Side-chain replacements in a minibinder against a Myxococcota protein domain

The starting binder covered a loop on the target and the beginning of the helix that follows it, a surface mixing nonpolar, hydroxyl-bearing and basic side chains. The target was the methylated-DNA-[protein]-cysteine S-methyltransferase DNA binding domain-containing protein from Myxococcota, possibly just one domain of it, and the binder was a 70-residue miniprotein.

Target sequence: MTPLAHEIYRQLLRHIRANKHSITYAELAAAVSKKLPTHQRSTTFHAALGEVTAACRAAELPCLPAIVWSAAAHRPSSGYYSIAHPRARTEKSQLEAWEREHASVVRDTARFPPTL

Starting binder sequence: SELEITFRIADELQFIKDVLANRIQALEKAGDDGGELKAAKKMFKEASKEQNKFAKLEEKLIKEAFRRNQ

Predicted starting complex, target first:
Amino acid sequence: MTPLAHEIYRQLLRHIRANKHSITYAELAAAVSKKLPTHQRSTTFHAALGEVTAACRAAELPCLPAIVWSAAAHRPSSGYYSIAHPRARTEKSQLEAWEREHASVVRDTARFPPTL
Amino acid sequence: SELEITFRIADELQFIKDVLANRIQALEKAGDDGGELKAAKKMFKEASKEQNKFAKLEEKLIKEAFRRNQ
Repeated sequence: MTPLAHEIYRQLLRHIRANKHSITYAELAAAVSKKLPTHQRSTTFHAALGEVTAACRAAELPCLPAIVWSAAAHRPSSGYYSIAHPRARTEKSQLEAWEREHASVVRDTARFPPTL
Repeated sequence: SELEITFRIADELQFIKDVLANRIQALEKAGDDGGELKAAKKMFKEASKEQNKFAKLEEKLIKEAFRRNQ
């Protein structure tokens, strides 16, 4: 994973280890910005978040980025769904898939290693 | 701000690419392999090239903003 993706993973893991089960894209980008240049709207930020999603899937872990959502849209971005739930094509199926994945992240918090 | 303008331009380019992708799909579904399909694909490639240029500008501006806030 890129350095930006590693920092995103660290921040998300720190968040769920603190029993905080959701974070917005803006809040995540702000936390990461303390160490690395990024912005919630940038292509590289979302690409790096996608790297974390793919890495979790490859490691047979719940997709940790399921805890990240848009405050404006009240759901994860399309980029999340394209990687985590590519067969979920309707709004209903996407919300159901997201809810299941989020629950798995919360349930399996202890399974996430310090680094991927 | 300059950064906000770049994000707006990126949105416009993505909209153009989405329109072109739908047109390409419709032309392919209709069995069209002529000039309109070729032109639509070329325009999609040019839009992607412009989008890449603005992605690089975004990264430069983000790095500058980061430096100013250190």

All structures and binding outcomes here were estimated by computation, and none was measured.

On the binder's first helix, Phe7 lay against target His39 and Arg41, and Asp11 formed a salt bridge with that arginine. On its second, Glu59, Ile62, Lys63 and Phe66 together covered target Lys35 through His39, plus Thr44. Each design altered the template, meaning the best binder up to that point, and was compared with it.

Design 1. Tyrosine was put in place of binder Glu58, which only grazed target Ser42 and Thr43. Predicted binding was much weaker, and the template stood. No reliable bound arrangement emerged. Those light contacts did little to explain the loss, though a carboxylate may have suited the nearby hydroxyls better than a ring.

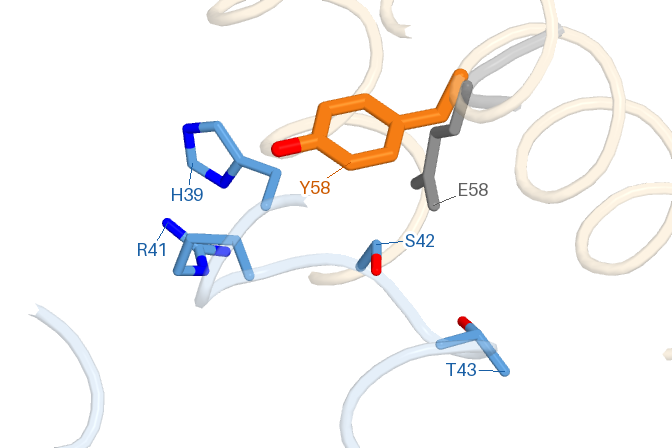
Tyrosine in place of Glu58, laid onto the template's pose near target His39, Arg41, Ser42 and Thr43, with the old side chain gray, the new one orange and target residues blue. Here and below, any dashes link polar atoms that lie close in one sampled model; the text follows the consensus of the predictions, so the two can differ.

Design 2. The binder received glycine in place of Arg8 and phenylalanine in place of Gln25, neither of which had touched the target consistently. Predicted binding was improved, and this became the template. Gly8 brushed target Arg41, while Phe25 made no lasting contact. Elsewhere, binder Phe7 reached target Ser42, Ala55 met target Thr43, and Glu58 hydrogen-bonded to that threonine's backbone. Removing a positive charge near Arg41 may have helped, but neither replacement could be credited alone.

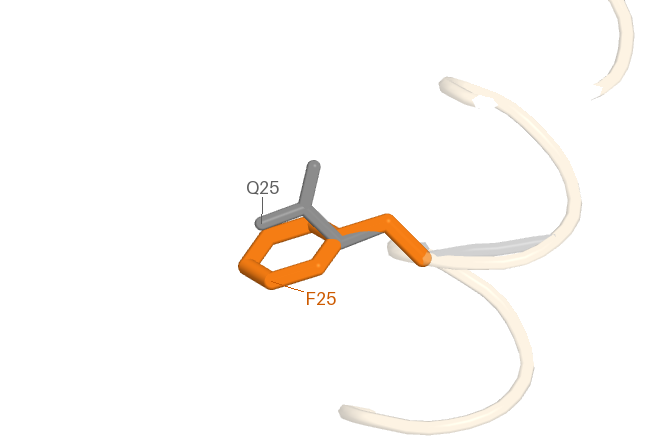
Phenylalanine in place of Gln25, with the old binder laid onto the new pose and no target residue near enough to draw.

Design 3. Methionine went in place of binder Phe7, whose ring rested on target His39, Arg41 and Ser42. The replacement was predicted to be strongly deleterious and was dropped. The binder had no dependable placement, perhaps because a flexible, unbranched chain fitted this patch poorly.

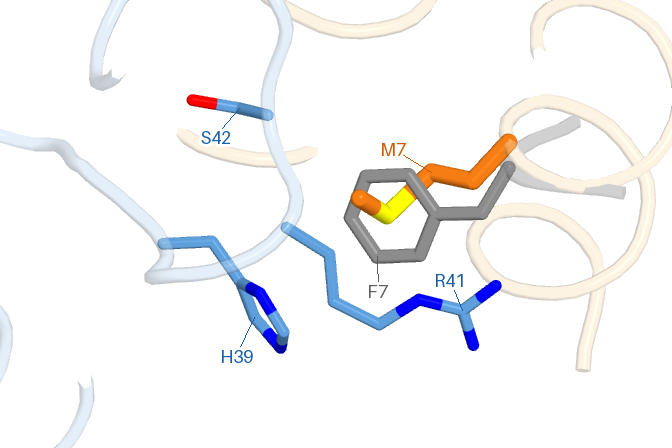
Methionine in place of Phe7, laid onto the template's pose beside target His39, Arg41 and Ser42.

Design 4. Phenylalanine was tried in place of binder Glu58, now hydrogen-bonded to target Thr43, including its backbone. Predicted binding was greatly reduced, and the template was kept. No convincing complex was modelled, plausibly because a hydrocarbon ring could not take over the carboxylate's hydrogen bonds.

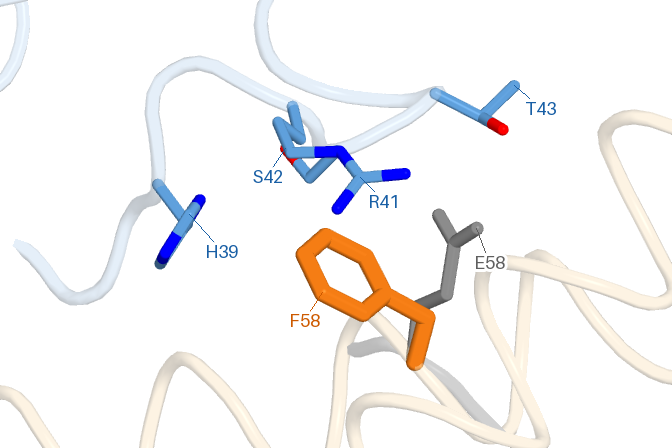
Phenylalanine in place of Glu58, laid onto the template's pose near target His39, Arg41, Ser42 and Thr43.

Design 5. The binder took tyrosine in place of Phe7, which contacted target His39, Arg41 and Ser42, and leucine in place of Phe66, which covered target Lys35, Leu36 and Pro37. The pair was predicted to be highly deleterious and was discarded. The binder's position became uncertain. The added hydroxyl, the smaller side chain at 66, or both could have been responsible.

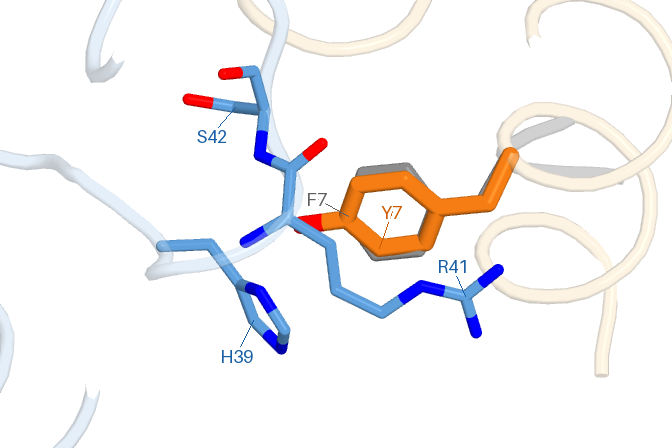
Tyrosine in place of Phe7, laid onto the template's pose beside target His39, Arg41 and Ser42.

Design 6. Aspartate was put in place of binder Ala21, which had no regular partner on the target. Predicted binding was much stronger, making this the new template. Asp21 formed a salt bridge with target Arg89. Binder Asn22 also hydrogen-bonded to that arginine, Asp18 hydrogen-bonded to target Ser78, and Phe25 settled against target Arg87, although Phe66 left target Lys35. The charge pair probably anchored the first helix to a second patch, bringing its neighbors into play.

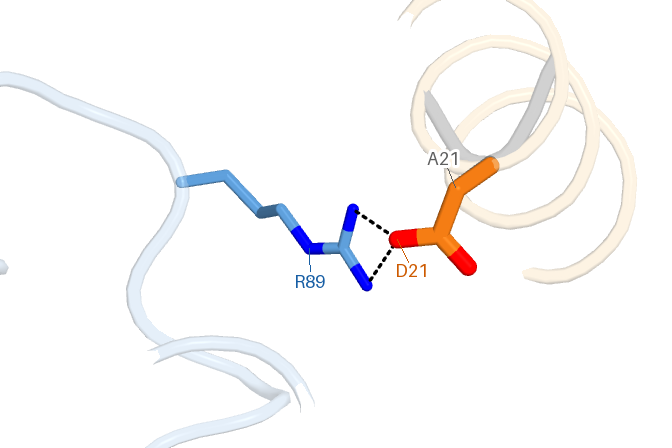
Aspartate in place of Ala21 beside target Arg89, with the old binder laid onto the new pose.

Design 7. Leucine went in place of binder Phe7, still seated on target His39, Arg41 and Ser42. The replacement was predicted to be neutral and was not adopted. Leucine kept those partners, binder Glu4 gained a salt bridge with target Arg41, and Phe66 regained target Lys35. A branched nonpolar side chain apparently sufficed, at least on this template, so aromaticity was not required.

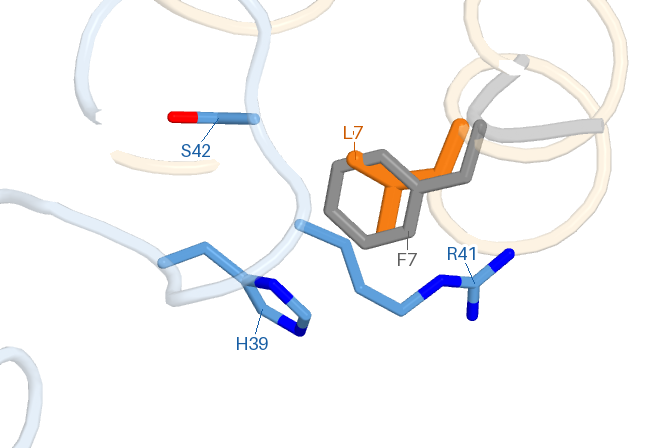
Leucine in place of Phe7, with target His39, Arg41 and Ser42.

Design 8. Glutamine was restored in place of binder Phe25, which by now lay against target Arg87 and Arg89. Predicted binding was far weaker, so phenylalanine stayed. Gln25 found no stable partner. Binder Asp21 lost target Arg89, Asp18 lost target Ser78 and Phe7 lost target Ser42, while Phe66 recovered target Lys35. Aromatic rings pack well against arginine, and this one seemingly supported the surrounding polar contacts.

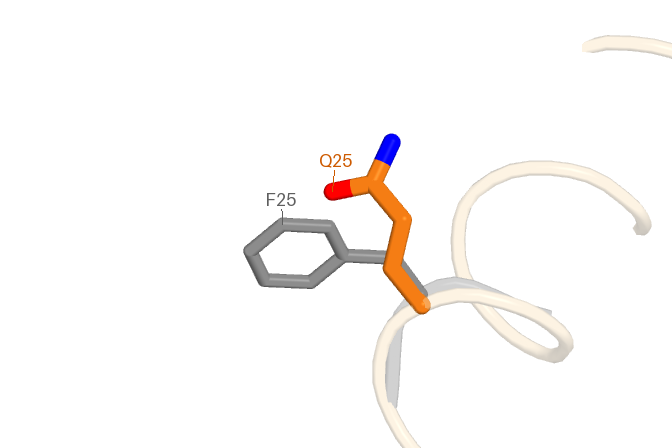
Glutamine in place of Phe25, with the old binder laid onto the new pose and no target residue near enough to draw.

Design 9. Glutamate was tried in place of binder Asp11, the salt-bridge partner of target Arg41. The replacement was predicted to be beneficial and entered the template. Glu11 made the same bridge, so the contacts alone did not explain the gain. Its extra methylene may have eased the reach, and glutamate also generally favors helices more than aspartate does.

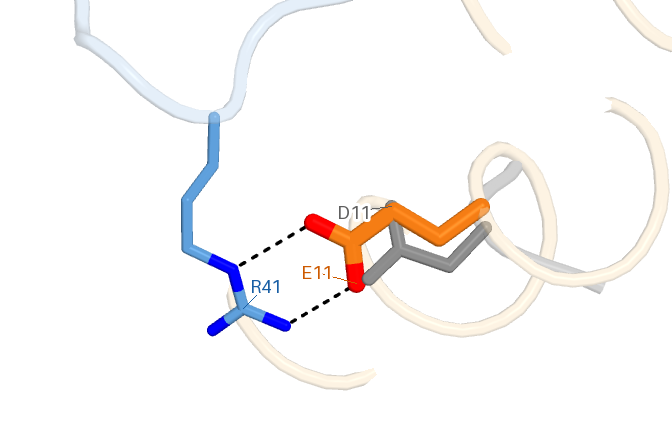
Glutamate in place of Asp11, with target Arg41.

Design 10. Valine was put in place of binder Glu59, which lay against target Thr44 and hydrogen-bonded to it. Predicted binding was essentially unchanged, as was the template. Valine kept the packing without the hydrogen bond. Binder Glu58 gained packing with target Thr43, while Lys63 lost target Pro37 and Phe66 lost target Leu36. The bond to Thr44 thus appeared dispensable.

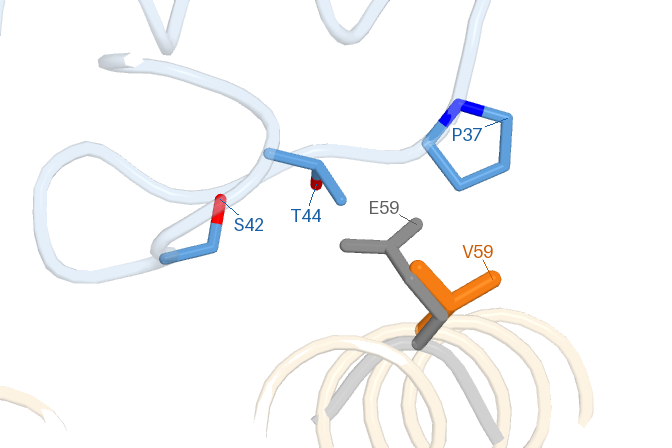
Valine in place of Glu59, with target Pro37, Ser42 and Thr44.

Design 11. Asparagine went in place of binder Asp18, which hydrogen-bonded to target Ser78. This was predicted to be neutral, and aspartate was retained. Asn18 preserved the bond, suggesting that the serine's hydroxyl did not need a charged partner.

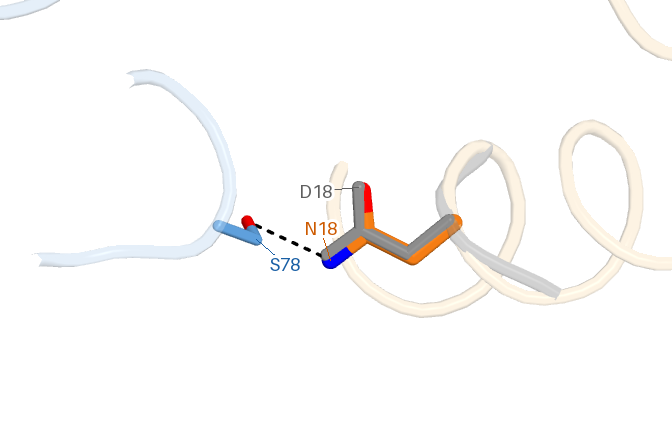
Asparagine in place of Asp18, with target Ser78.

Design 12. The binder received leucine in place of Glu11, which paired with target Arg41, and glutamate in place of Asp18, which bonded to target Ser78. Predicted binding was sharply reduced, and neither was kept. Leu11 made no persistent contact, whereas Glu18 retained the hydrogen bond and added packing against the serine. The lost salt bridge was the likelier cause, though the two were not tested separately.

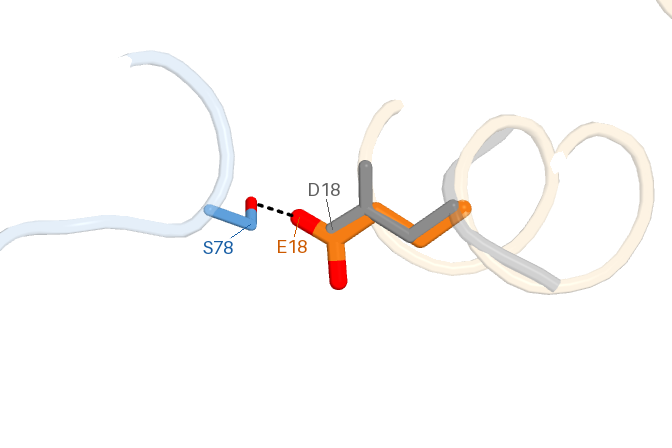
Glutamate in place of Asp18, with target Ser78.

Design 13. Proline was tried in place of binder Ile62, which sat against target Pro37, Thr38 and His39. It was predicted to be severely deleterious and was set aside. No trustworthy binding mode remained. Proline lacks a backbone amide hydrogen, so it probably distorted the second helix as well as removing isoleucine's packing.

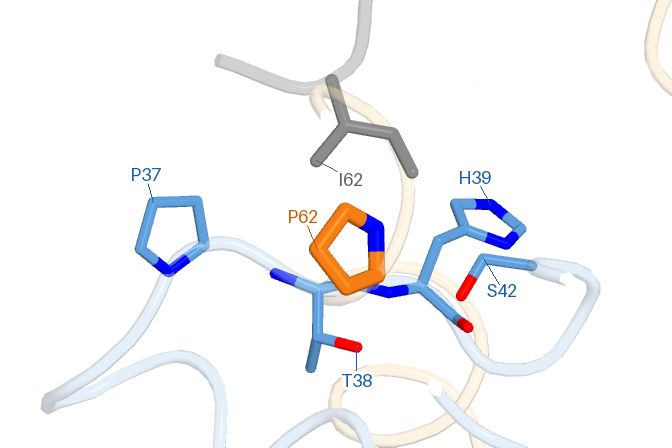
Proline in place of Ile62, laid onto the template's pose near target Pro37, Thr38, His39 and Ser42.

Design 14. The binder took tryptophan in place of Glu11, the partner of target Arg41, and serine in place of Glu58, which touched target Ser42 and hydrogen-bonded to Thr43. Predicted binding was much weaker, and the template stood. The complex could not be modelled with confidence. Tryptophan lacked the charge and serine probably lacked the reach, but their effects could not be separated.

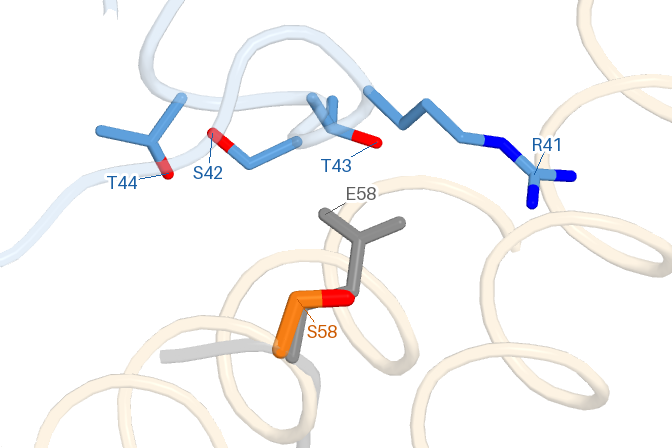
Serine in place of Glu58, laid onto the template's pose near target Arg41, Ser42, Thr43 and Thr44.

Design 15. Methionine was put in place of binder Gln51, which leaned on target Thr43. Predicted binding was about the same, so glutamine remained. The similarly sized methionine kept the contact, which presumably depended on packing more than on the amide.

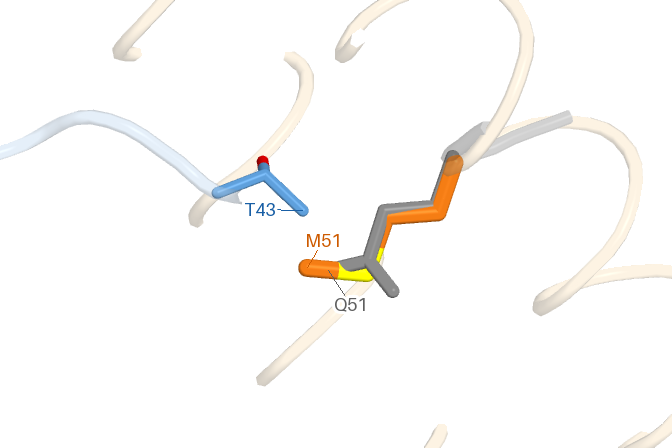
Methionine in place of Gln51, with target Thr43.

Design 16. Arginine went in place of binder Phe25, which contacted target Arg87 and Arg89, and histidine in place of binder Glu59, which touched and hydrogen-bonded to target Thr44. The combination was predicted to be strongly deleterious and was dropped. Arg25 lay against Arg89, bringing like charges together, and His59 only skimmed Thr44. Binder Gln51 lost target Thr43, while Phe66 regained target Lys35. Repulsion and loss of the ring were plausible causes, but histidine may have contributed.

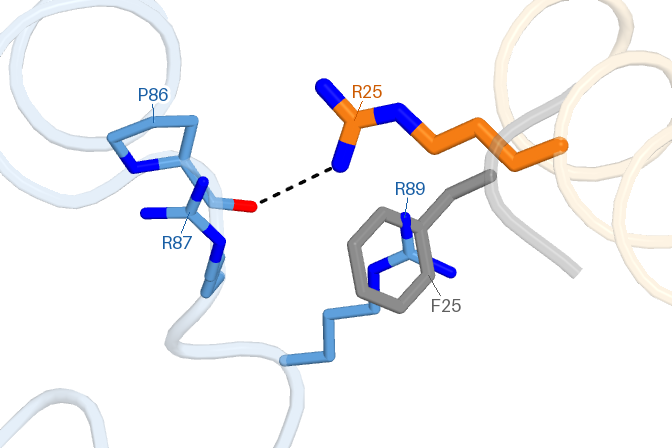
Arginine in place of Phe25, with target Pro86, Arg87 and Arg89.

Design 17. The binder received lysine in place of Glu11, which bridged to target Arg41, and histidine in place of Glu58, which engaged target Ser42 and Thr43. Predicted binding was greatly reduced, and both glutamates stayed. No well-defined complex resulted. Lysine would be expected to repel Arg41, and histidine may have missed the bonds to Thr43, so either could have caused the loss.

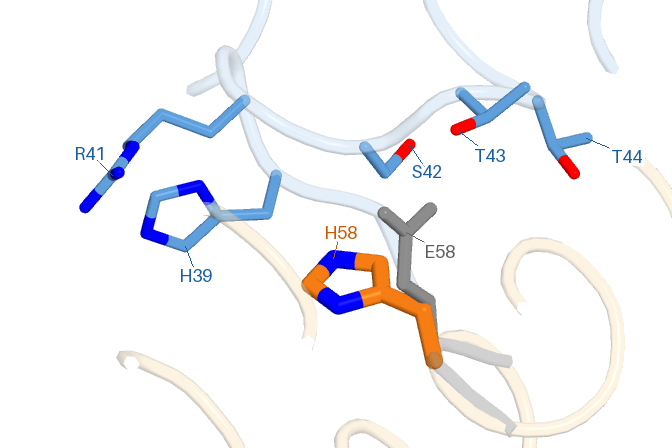
Histidine in place of Glu58, laid onto the template's pose near target His39, Arg41, Ser42, Thr43 and Thr44.

Design 18. Leucine was tried in place of binder Glu58, which rested on target Ser42 and hydrogen-bonded to Thr43. Predicted binding was far weaker, and the template was kept. Again the binder had no reliable placement. Leucine is close to glutamate in size, which suggested that the site needed the polar tip and that bulk alone did not explain the earlier losses.

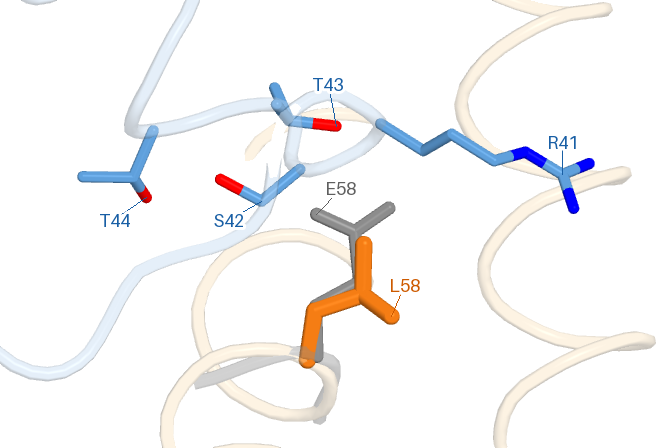
Leucine in place of Glu58, laid onto the template's pose near target Arg41, Ser42, Thr43 and Thr44.

The best binder overall was design 9, carrying glycine in place of Arg8, glutamate in place of Asp11, aspartate in place of Ala21 and phenylalanine in place of Gln25. Its predicted binding was much stronger than that of the starting binder, and its interface was modelled with confidence.

Final binder sequence: SELEITFGIAEELQFIKDVLDNRIFALEKAGDDGGELKAAKKMFKEASKEQNKFAKLEEKLIKEAFRRNQ

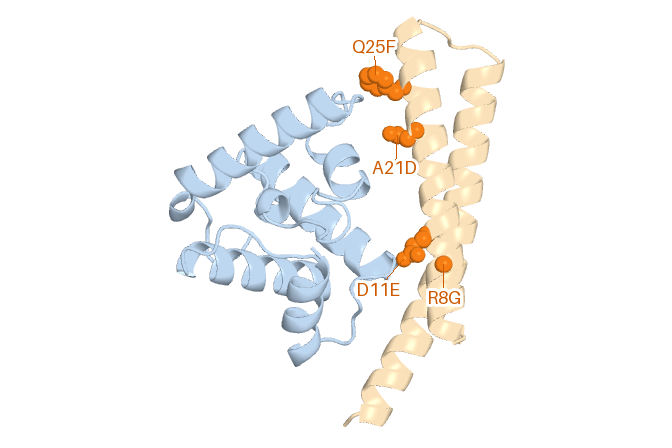
The whole final complex, with the target pale blue, the binder pale orange and the side chains that differ from the start as orange spheres.

The predictions favored a binder that engaged two patches of this target. At the original patch, they favored glutamate at binder position 11 for target Arg41, phenylalanine or leucine at 7 against target His39, Arg41 and Ser42, and glutamate at 58 for target Thr43. Binder Ile62 and Phe66 supplied nonpolar cover for the loop around target Pro37, although alternatives were little explored. At the second patch, they favored aspartate at binder position 21 for target Arg89, supported by phenylalanine at 25 against target Arg87 and Arg89. There was more freedom at binder positions 18, 51 and 59, which tolerated asparagine, methionine and valine, respectively.

The predictions argued against replacing binder Glu58, and against methionine at 7, glutamine at 25 or proline at 62. On the weaker evidence of paired replacements, they also disfavored giving up the acid at 11 or placing positive charges opposite the target's arginines.